# A nanobody against a Flavobacterium DUF4440 protein

The target was a DUF4440 domain-containing protein from Flavobacterium.

Target sequence: MKKLFLFAVLFASSASFAQDSASPEKIVEWFFSGLNQKTPAIMRPLLLNESVNFDTLMYINGEPKVVSRGATDFLNEFSNIPQSIKLEERISNVIVRNYGQTADVHMDYEFYVNDTLQHSGRNYFFLVAVDGQWKIAHTYDTRKSAK

Starting nanobody, numbered sequentially like the target: QVQLVESGGGLVQAGGSLRLSCAVSGRTSDVAQNGWFRQAPGKEREFVAGIILKYGLTYVADSAKGRFTISRDNAKNSVYLQMDSLKPEDTALYYCAAAVESNIFSVSQGEVYDYWGQGTQVTVSS

Modelled complex:
């Protein structure tokens, strides 16, 4: 019985979908870790491709504006951030919806620079499953107007 | 609201130096970050340097790193761009910009800046 059960577990690994791939929410956690570390090499493989957009609802002169950036431009910006600057995205109230081939992950966030809160809002991540791996296909965030 | 006036442009020989000034007036206490951008004829506007005032943190584009320095004089409400070791490819119209919110990820993105100056011409001859 016990030895036969171990063989059954090994045969379960022959399923077409391995259960050891990172979940959509884990991909997003790794993305924030890469951002906090200012490390494009951590973030880049989590993105579907170079065409992934990073959209932000901002308030410019009191008026709402959507600012869009491609993945390449977003990741290259980290070369302009001094290493002495500490960045931290603190997330909460995470909601995950998984549809098998697509997923949504969204959460509240607070963004800190050198331990001082800069702004807060809500992040939305849209993911697709490609070759058994979740990839970020689009991001959108809203920024709560501070003023 | 906030007005920006650039000065200090001109003609200079390659290898020379210029100091651009940006006088900030109006609601100067609303300004959280400043930037310098440039645009050569037939090219897109590009980031040169920026400063986040709260942290005193400066950013310099790769094309200008080691040659250009941004600074601020709070008493004069002025932002400066010191340009050393100038090259002919530095020839452009230089703009000062101001934003009421700091954006550490997007200092180089013109879209985040609320106010712009009229520009000052820098011409570097070989």
């Amino acid at each position: 019985m016990k030895k036969l059960f171990l063989f059954a577990v090994l045969f379960a690994s022959s399923a077409s979908f391995a259960q050891d791939s990172a979940s959509p929410e884990k991909i997003v956690e790794w993305f924030f870790s890469g951002l906090n570390q200012k490390t494009p090499a951590i973030m880049r493989p989590l993105l579907l491709n170079e065409s992934v957009n990073f959209d932000t609802l901002m308030y410019i002169n009191g008026e709402p504006k959507v600012v869009s950036r491609g993945a390449t431009d977003f990741l290259n910006e980290f070369s302009n951030i001094p290493q002495s600057i500490k960045l931290e995205e603190r997330i909460s109230n995470v909601i995950v919806r998984n549809y098998g081939q697509t997923a949504d992950v969204h959460m509240d966030y607070e963004f800190y620079v050198n331990d001082t809160l800069q702004h807060s809002g809500r992040n939305y991540f849209f993911l697709v499953a490609v070759d058994g791996q979740w990839k970020i296909a689009h991001t959108y965030d809203t920024r709560k107007s501070a003023k | 609201q906030v007005q920006l006036v650039e000065s200090g442009g001109g003609l200079v020989q390659a290898g020379g130096s210029l100091r651009l000034s940006c006088a900030v007036s109006g609601r100067t206490s609303d300004v959280a970050q400043n930037g310098w951008f440039r645009q050569a004829p037939g090219k897109e506007r590009e980031f040169v340097a920026g400063i986040i005032l709260k942290y005193g943190l400066t950013y310099v584009a790769d094309s200008a790193k080691g040659r250009f320095t941004i600074s601020r004089d709070n008493a004069k409400n002025s932002v400066y761009l010191q340009m050393d070791s100038l090259k002919p490819e530095d020839t452009a119209l230089y703009y000062c910009a101001a934003a009421v919110e700091s954006n550490i990820f997007s200092v180089s993105q013109g879209e985040v800046y609320d106010y712009w100056g009229q520009g000052t011409q820098v011409t570097v001859s070989s």

All structures and binding effects here were computed rather than measured, and could be mistaken.

## CDR2 and the tip of CDR3

Step 1, Y59W in CDR2, was predicted to preserve affinity. The tyrosine had rested against target N80 and I81; tryptophan kept N80 and exchanged I81 for a hydrogen bond to target E77. It looked like an even trade, and the starting design remained the incumbent.

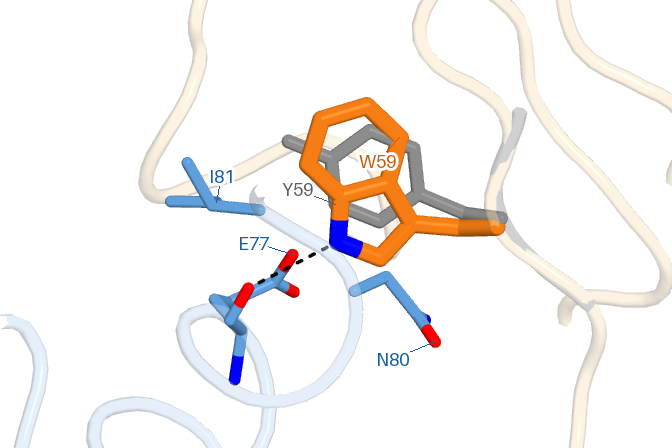
Y59W near target E77, N80 and I81, with the old side chain gray, the new one orange and target residues blue. Throughout, dashed lines are the polar contacts of just the one model drawn; a bond that most other predictions lack is treated as absent in the text.

In step 2, Y59M/I104L, the modelled grip neither tightened nor loosened. Methionine retained only target N80. In CDR3, I104 had touched target I81, F111 and V113, and leucine reached just I81 and F111. These hydrophobic replacements seemed tolerable, but were not adopted.

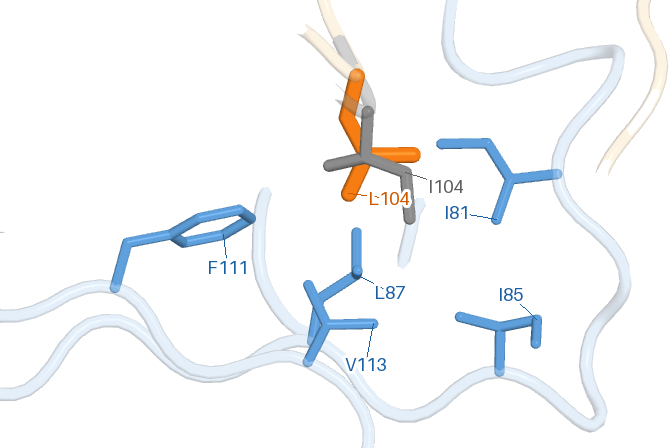
I104L among target I81, F111 and V113.

Step 3, Y55K in CDR2, lowered predicted affinity relative to the incumbent. The tyrosine had lain against target V113 and Q118 and hydrogen-bonded to Q118. The variant could not be placed reliably, so I can only infer that a flexible, charged chain was a poor substitute for that ring.

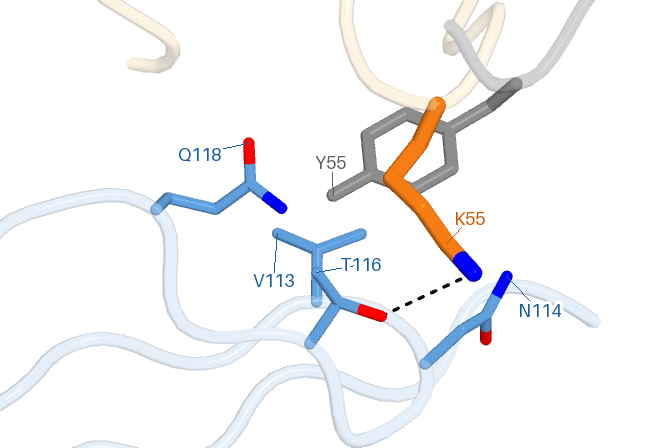
Y55K near target V113 and Q118.

Step 4, N103H/I104A in CDR3, was computed to be affinity-lowering. N103 had only grazed target M58 and R143, while I104 filled the hydrophobic patch around target F111. Alanine would leave much of that patch uncovered, but without a trustworthy pose or separate edits, the cause stayed open.

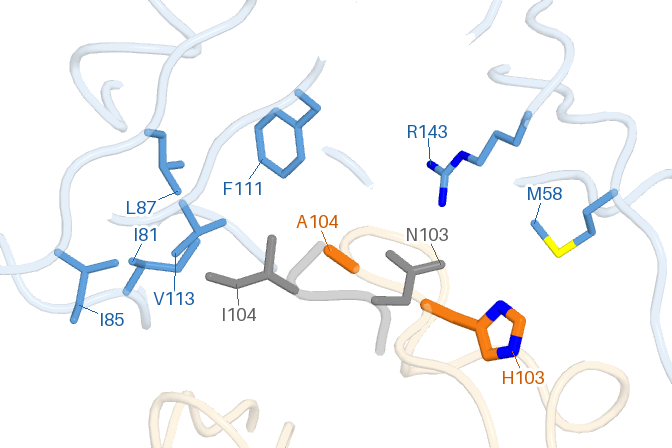
N103H/I104A with target M58, I81, F111, V113 and R143.

With step 5, T58Q/F105W, the predicted grip loosened. T58 in CDR2 had no consistent contact, whereas F105 in CDR3 nestled among target L35, F78, I81, L87 and F111, its backbone bonded to target R69. Tryptophan may have been awkward in that pocket, though the pose was again uncertain and glutamine could have contributed.

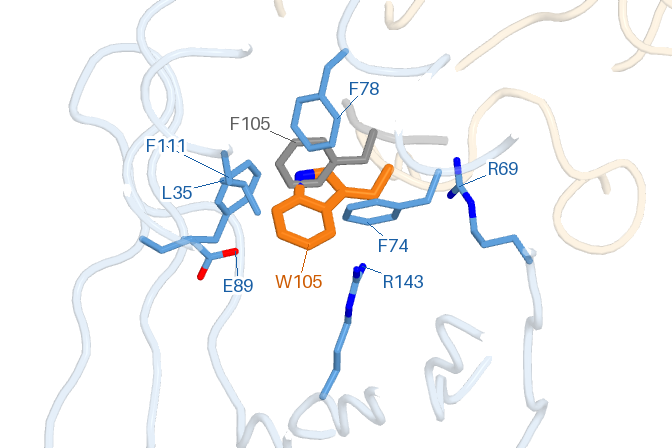
F105W with target L35, R69, F78 and F111.

Step 6, I104F, raised predicted affinity by a large margin and became the incumbent. Phenylalanine kept target F111 and V113, gave up I81 and reached Q118, while binder L57 picked up I81. A broad aromatic face probably covered this patch better than a branched chain, enough to outweigh losses such as the hydrogen bond from binder S106 to target R69.

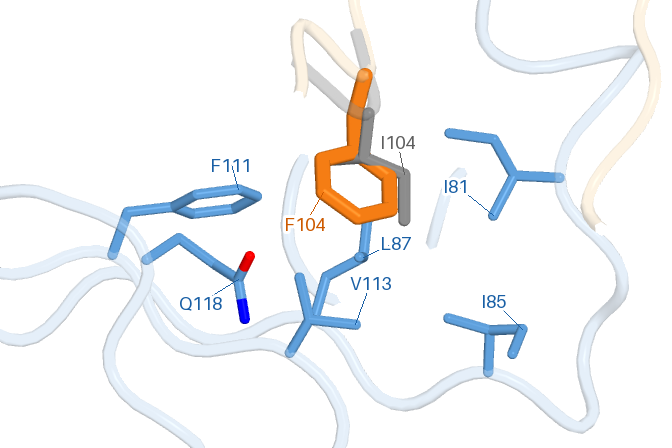
I104F beside target I81, F111, V113 and Q118.

## The aromatic pocket and the neighboring strands

Step 7, F105S, was predicted to be affinity-lowering. Serine kept the backbone bond to target R69, added a side-chain bond to it and still touched target F74 and F78. However, it lost the ring's contacts with target L35, I81, L87 and F111. Extra hydrogen bonding apparently could not pay for a poorly filled hydrophobic pocket.

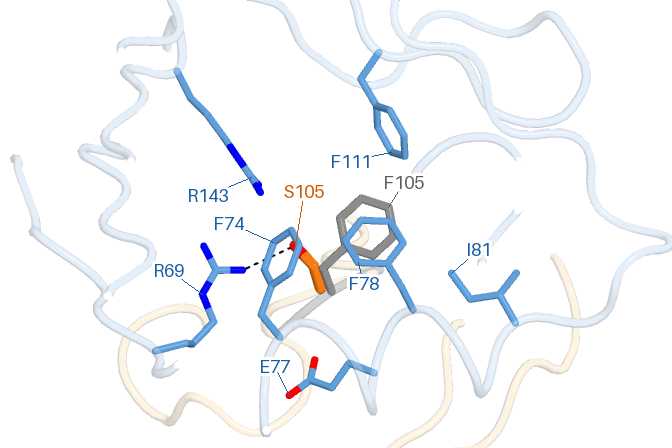
F105S with target R69, F74, F78, I81 and F111.

In step 8, V112P in CDR3, the modelled grip weakened. Valine had bridged M58 and V67 on the target's strands, and proline touched only V67. The lost contact may explain this, as may proline's constraint on the loop backbone.

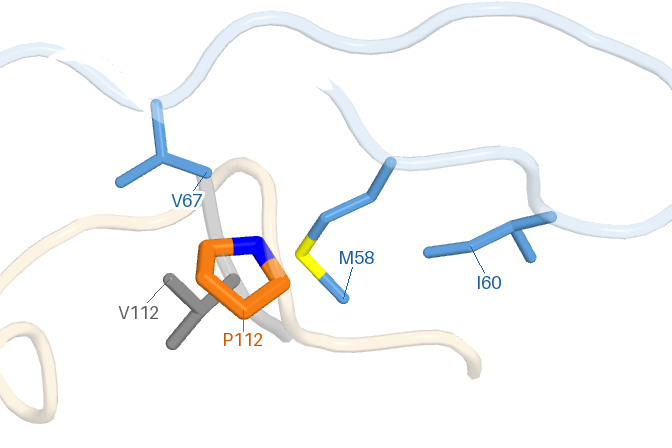
V112P near target M58 and V67.

Step 9, L57W/S106L, raised predicted affinity over the incumbent, and both edits were carried forward. In CDR2, L57 had touched target I81 and P82; tryptophan kept I81 and hydrogen-bonded to the backbone of target E77. In CDR3, S106 had met only target R69, whereas leucine spread across M58, V67, R69 and R143 and made a backbone bond to E77. Leucine plausibly suited those nonpolar side chains and arginine stems, but this step could not divide the credit.

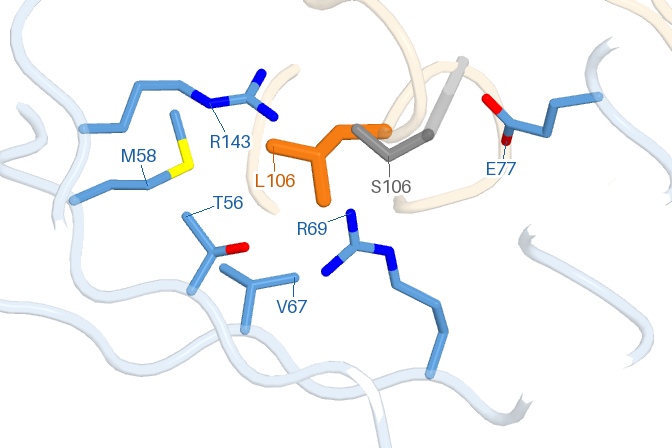
S106L against target M58, V67, R69, E77 and R143.

Step 10, Y59H/L106Y, was computed to reduce affinity. Position 59 shifted from target N76 and E77 to E77 and N80. Tyrosine at 106 gained a hydrogen bond to target T56 but lost leucine's contact with R143 and backbone bond to E77, and binder W57 also lost its bond to E77. The larger ring may have displaced the loop, although histidine's share was unknown.

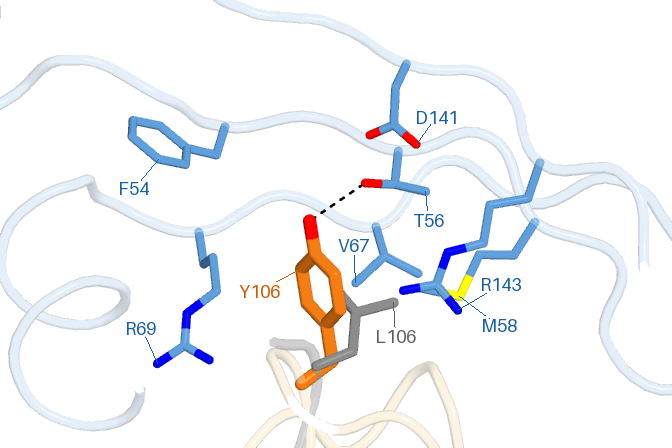
L106Y with target T56, M58, V67, R69 and R143.

With step 11, L106N alone, the predicted grip slackened. Asparagine is close to leucine in size, yet it only brushed target M58, V67, R69, E77 and R143. This suggested that leucine's nonpolar surface mattered here.

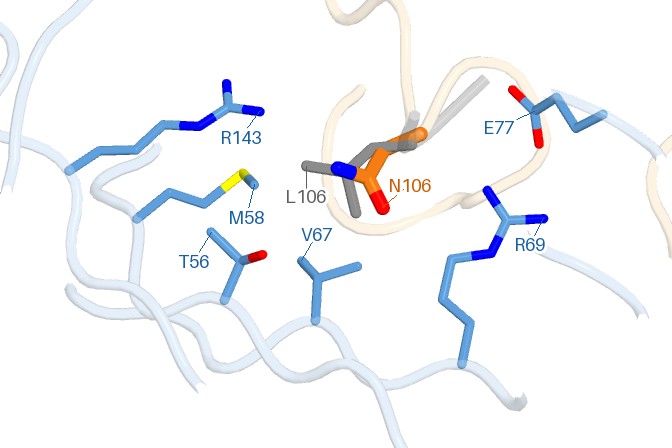
L106N near target M58, V67, R69, E77 and R143.

## CDR2 beside the target's helix and loop

Step 12, G56E, lowered predicted affinity from the incumbent's level. Glycine had skimmed target N80 and P82, and glutamate found no lasting partner. Next door, binder W57 moved its hydrogen bond from the backbone of target E77 to that of N80. Perhaps CDR2 needed glycine's conformational freedom.

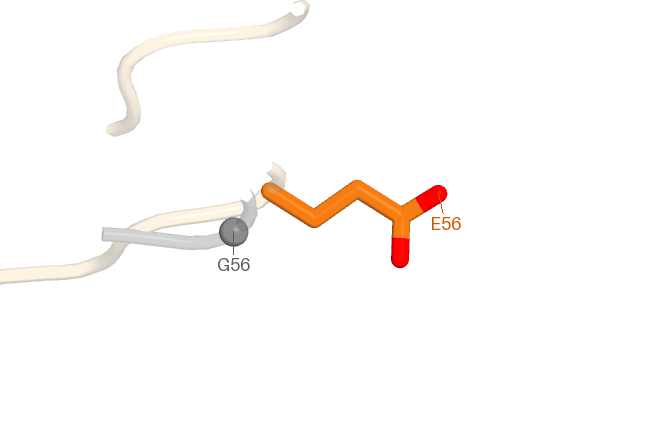
G56E, with no target residue near enough to be drawn.

Step 13, G56I/W57V, was also predicted to be affinity-lowering. Isoleucine likewise made no stable contact, while valine touched target I81 and P82 but could not supply tryptophan's hydrogen bond to E77. The result fit a preference for glycine at 56, though either edit could have been responsible.

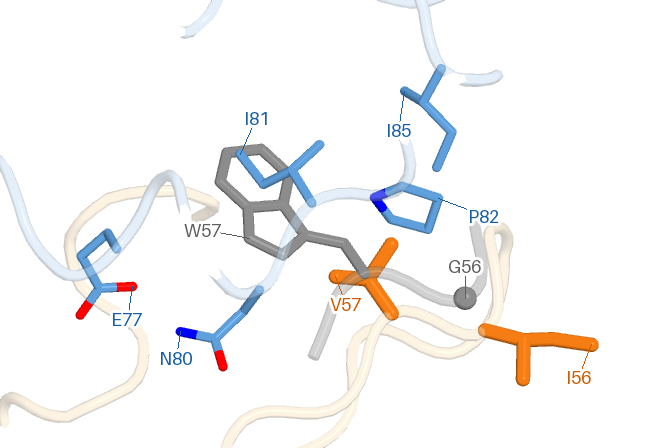
G56I/W57V near target E77, N80, I81 and P82.

## Along CDR3

In step 14, S102R, the modelled grip was about unchanged. Serine had not engaged the target consistently, and arginine reached out to hydrogen-bond with target Q118. Such a bond may barely repay the cost of ordering a long side chain, and the incumbent stayed.

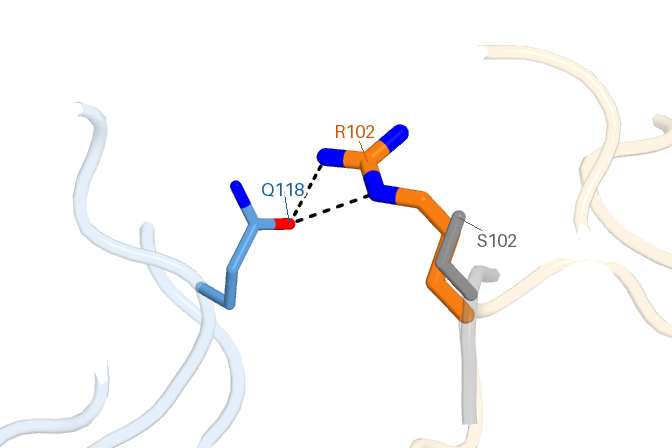
S102R beside target Q118.

Step 15, F105W/E111Y, lowered predicted affinity sharply. Tryptophan kept phenylalanine's pocket contacts and added target I81 and L87, while position 111 moved from target K65 and V67 to I60 and K65. But binder L106, V107 and S108 all lost their backbone bonds to target E77, and binder D62 came close to the like-charged target D73. The indole may have pushed the loop out of register, or removing a negative charge near K65 may have hurt; the pair did not distinguish these.

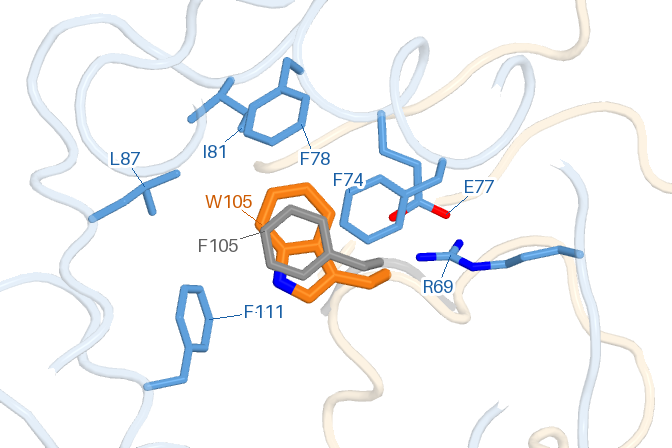
F105W among target R69, F74, E77, F78, I81, L87 and F111.

Step 16, V107M, was predicted to enhance affinity and was kept. Valine had engaged target E77 through a backbone bond; methionine preserved it and also laid its side chain against E77. Elsewhere, binder Y59 gained a hydrogen bond to target D73 and binder F104 reached target H119, while binder S108 lost its backbone bond to E77. The longer, flexible chain may have helped the loop settle against the helix.

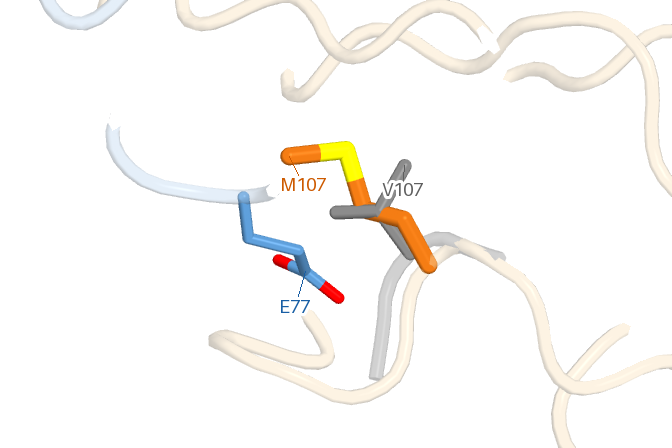
V107M against target E77.

## What the target wants from a binder

The best design carried L57W/I104F/S106L/V107M. Its predicted binding was far better than that of the starting nanobody, and its interface was modelled with confidence.

Final sequence: QVQLVESGGGLVQAGGSLRLSCAVSGRTSDVAQNGWFRQAPGKEREFVAGIILKYGWTYVADSAKGRFTISRDNAKNSVYLQMDSLKPEDTALYYCAAAVESNFFLMSQGEVYDYWGQGTQVTVSS

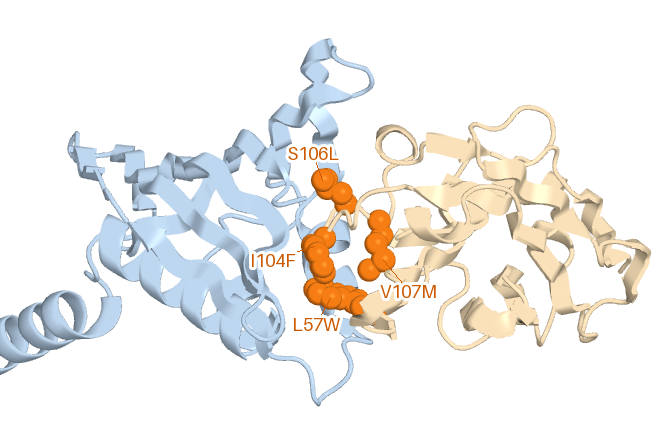
The final complex, with the target pale blue, the binder pale orange and side chains that differ from the start as orange spheres.

The predictions favored a hydrophobic run in CDR3. Binder position 104 did best with phenylalanine, lying over target F111, V113, Q118 and H119. Position 105 favored its original phenylalanine, against target F74, F78 and F111. Position 106 suited leucine, across target M58, V67, R69 and R143, and 107 preferred methionine to valine. Backbone bonds from this stretch to target R69 and E77 appeared to hold it in place, with binder V112 covering target M58 nearby.

In CDR2, the predictions favored tyrosine at 55, beside target V113 and Q118, and glycine at 56. Tryptophan at 57 bonded to the backbone of target E77, although its benefit was never isolated. Binder position 59 tolerated other large side chains early on, and 102 accepted arginine without gain.

The predictions argued against small polar residues at 105 or 106, lysine at 55, glutamate at 56 and proline at 112. Tryptophan at 105, tyrosine at 106 and alanine at 104 were also suspect, but were only seen alongside other edits. An extra hydrogen bond was no guarantee of better predicted binding, especially when it came at the expense of hydrophobic packing.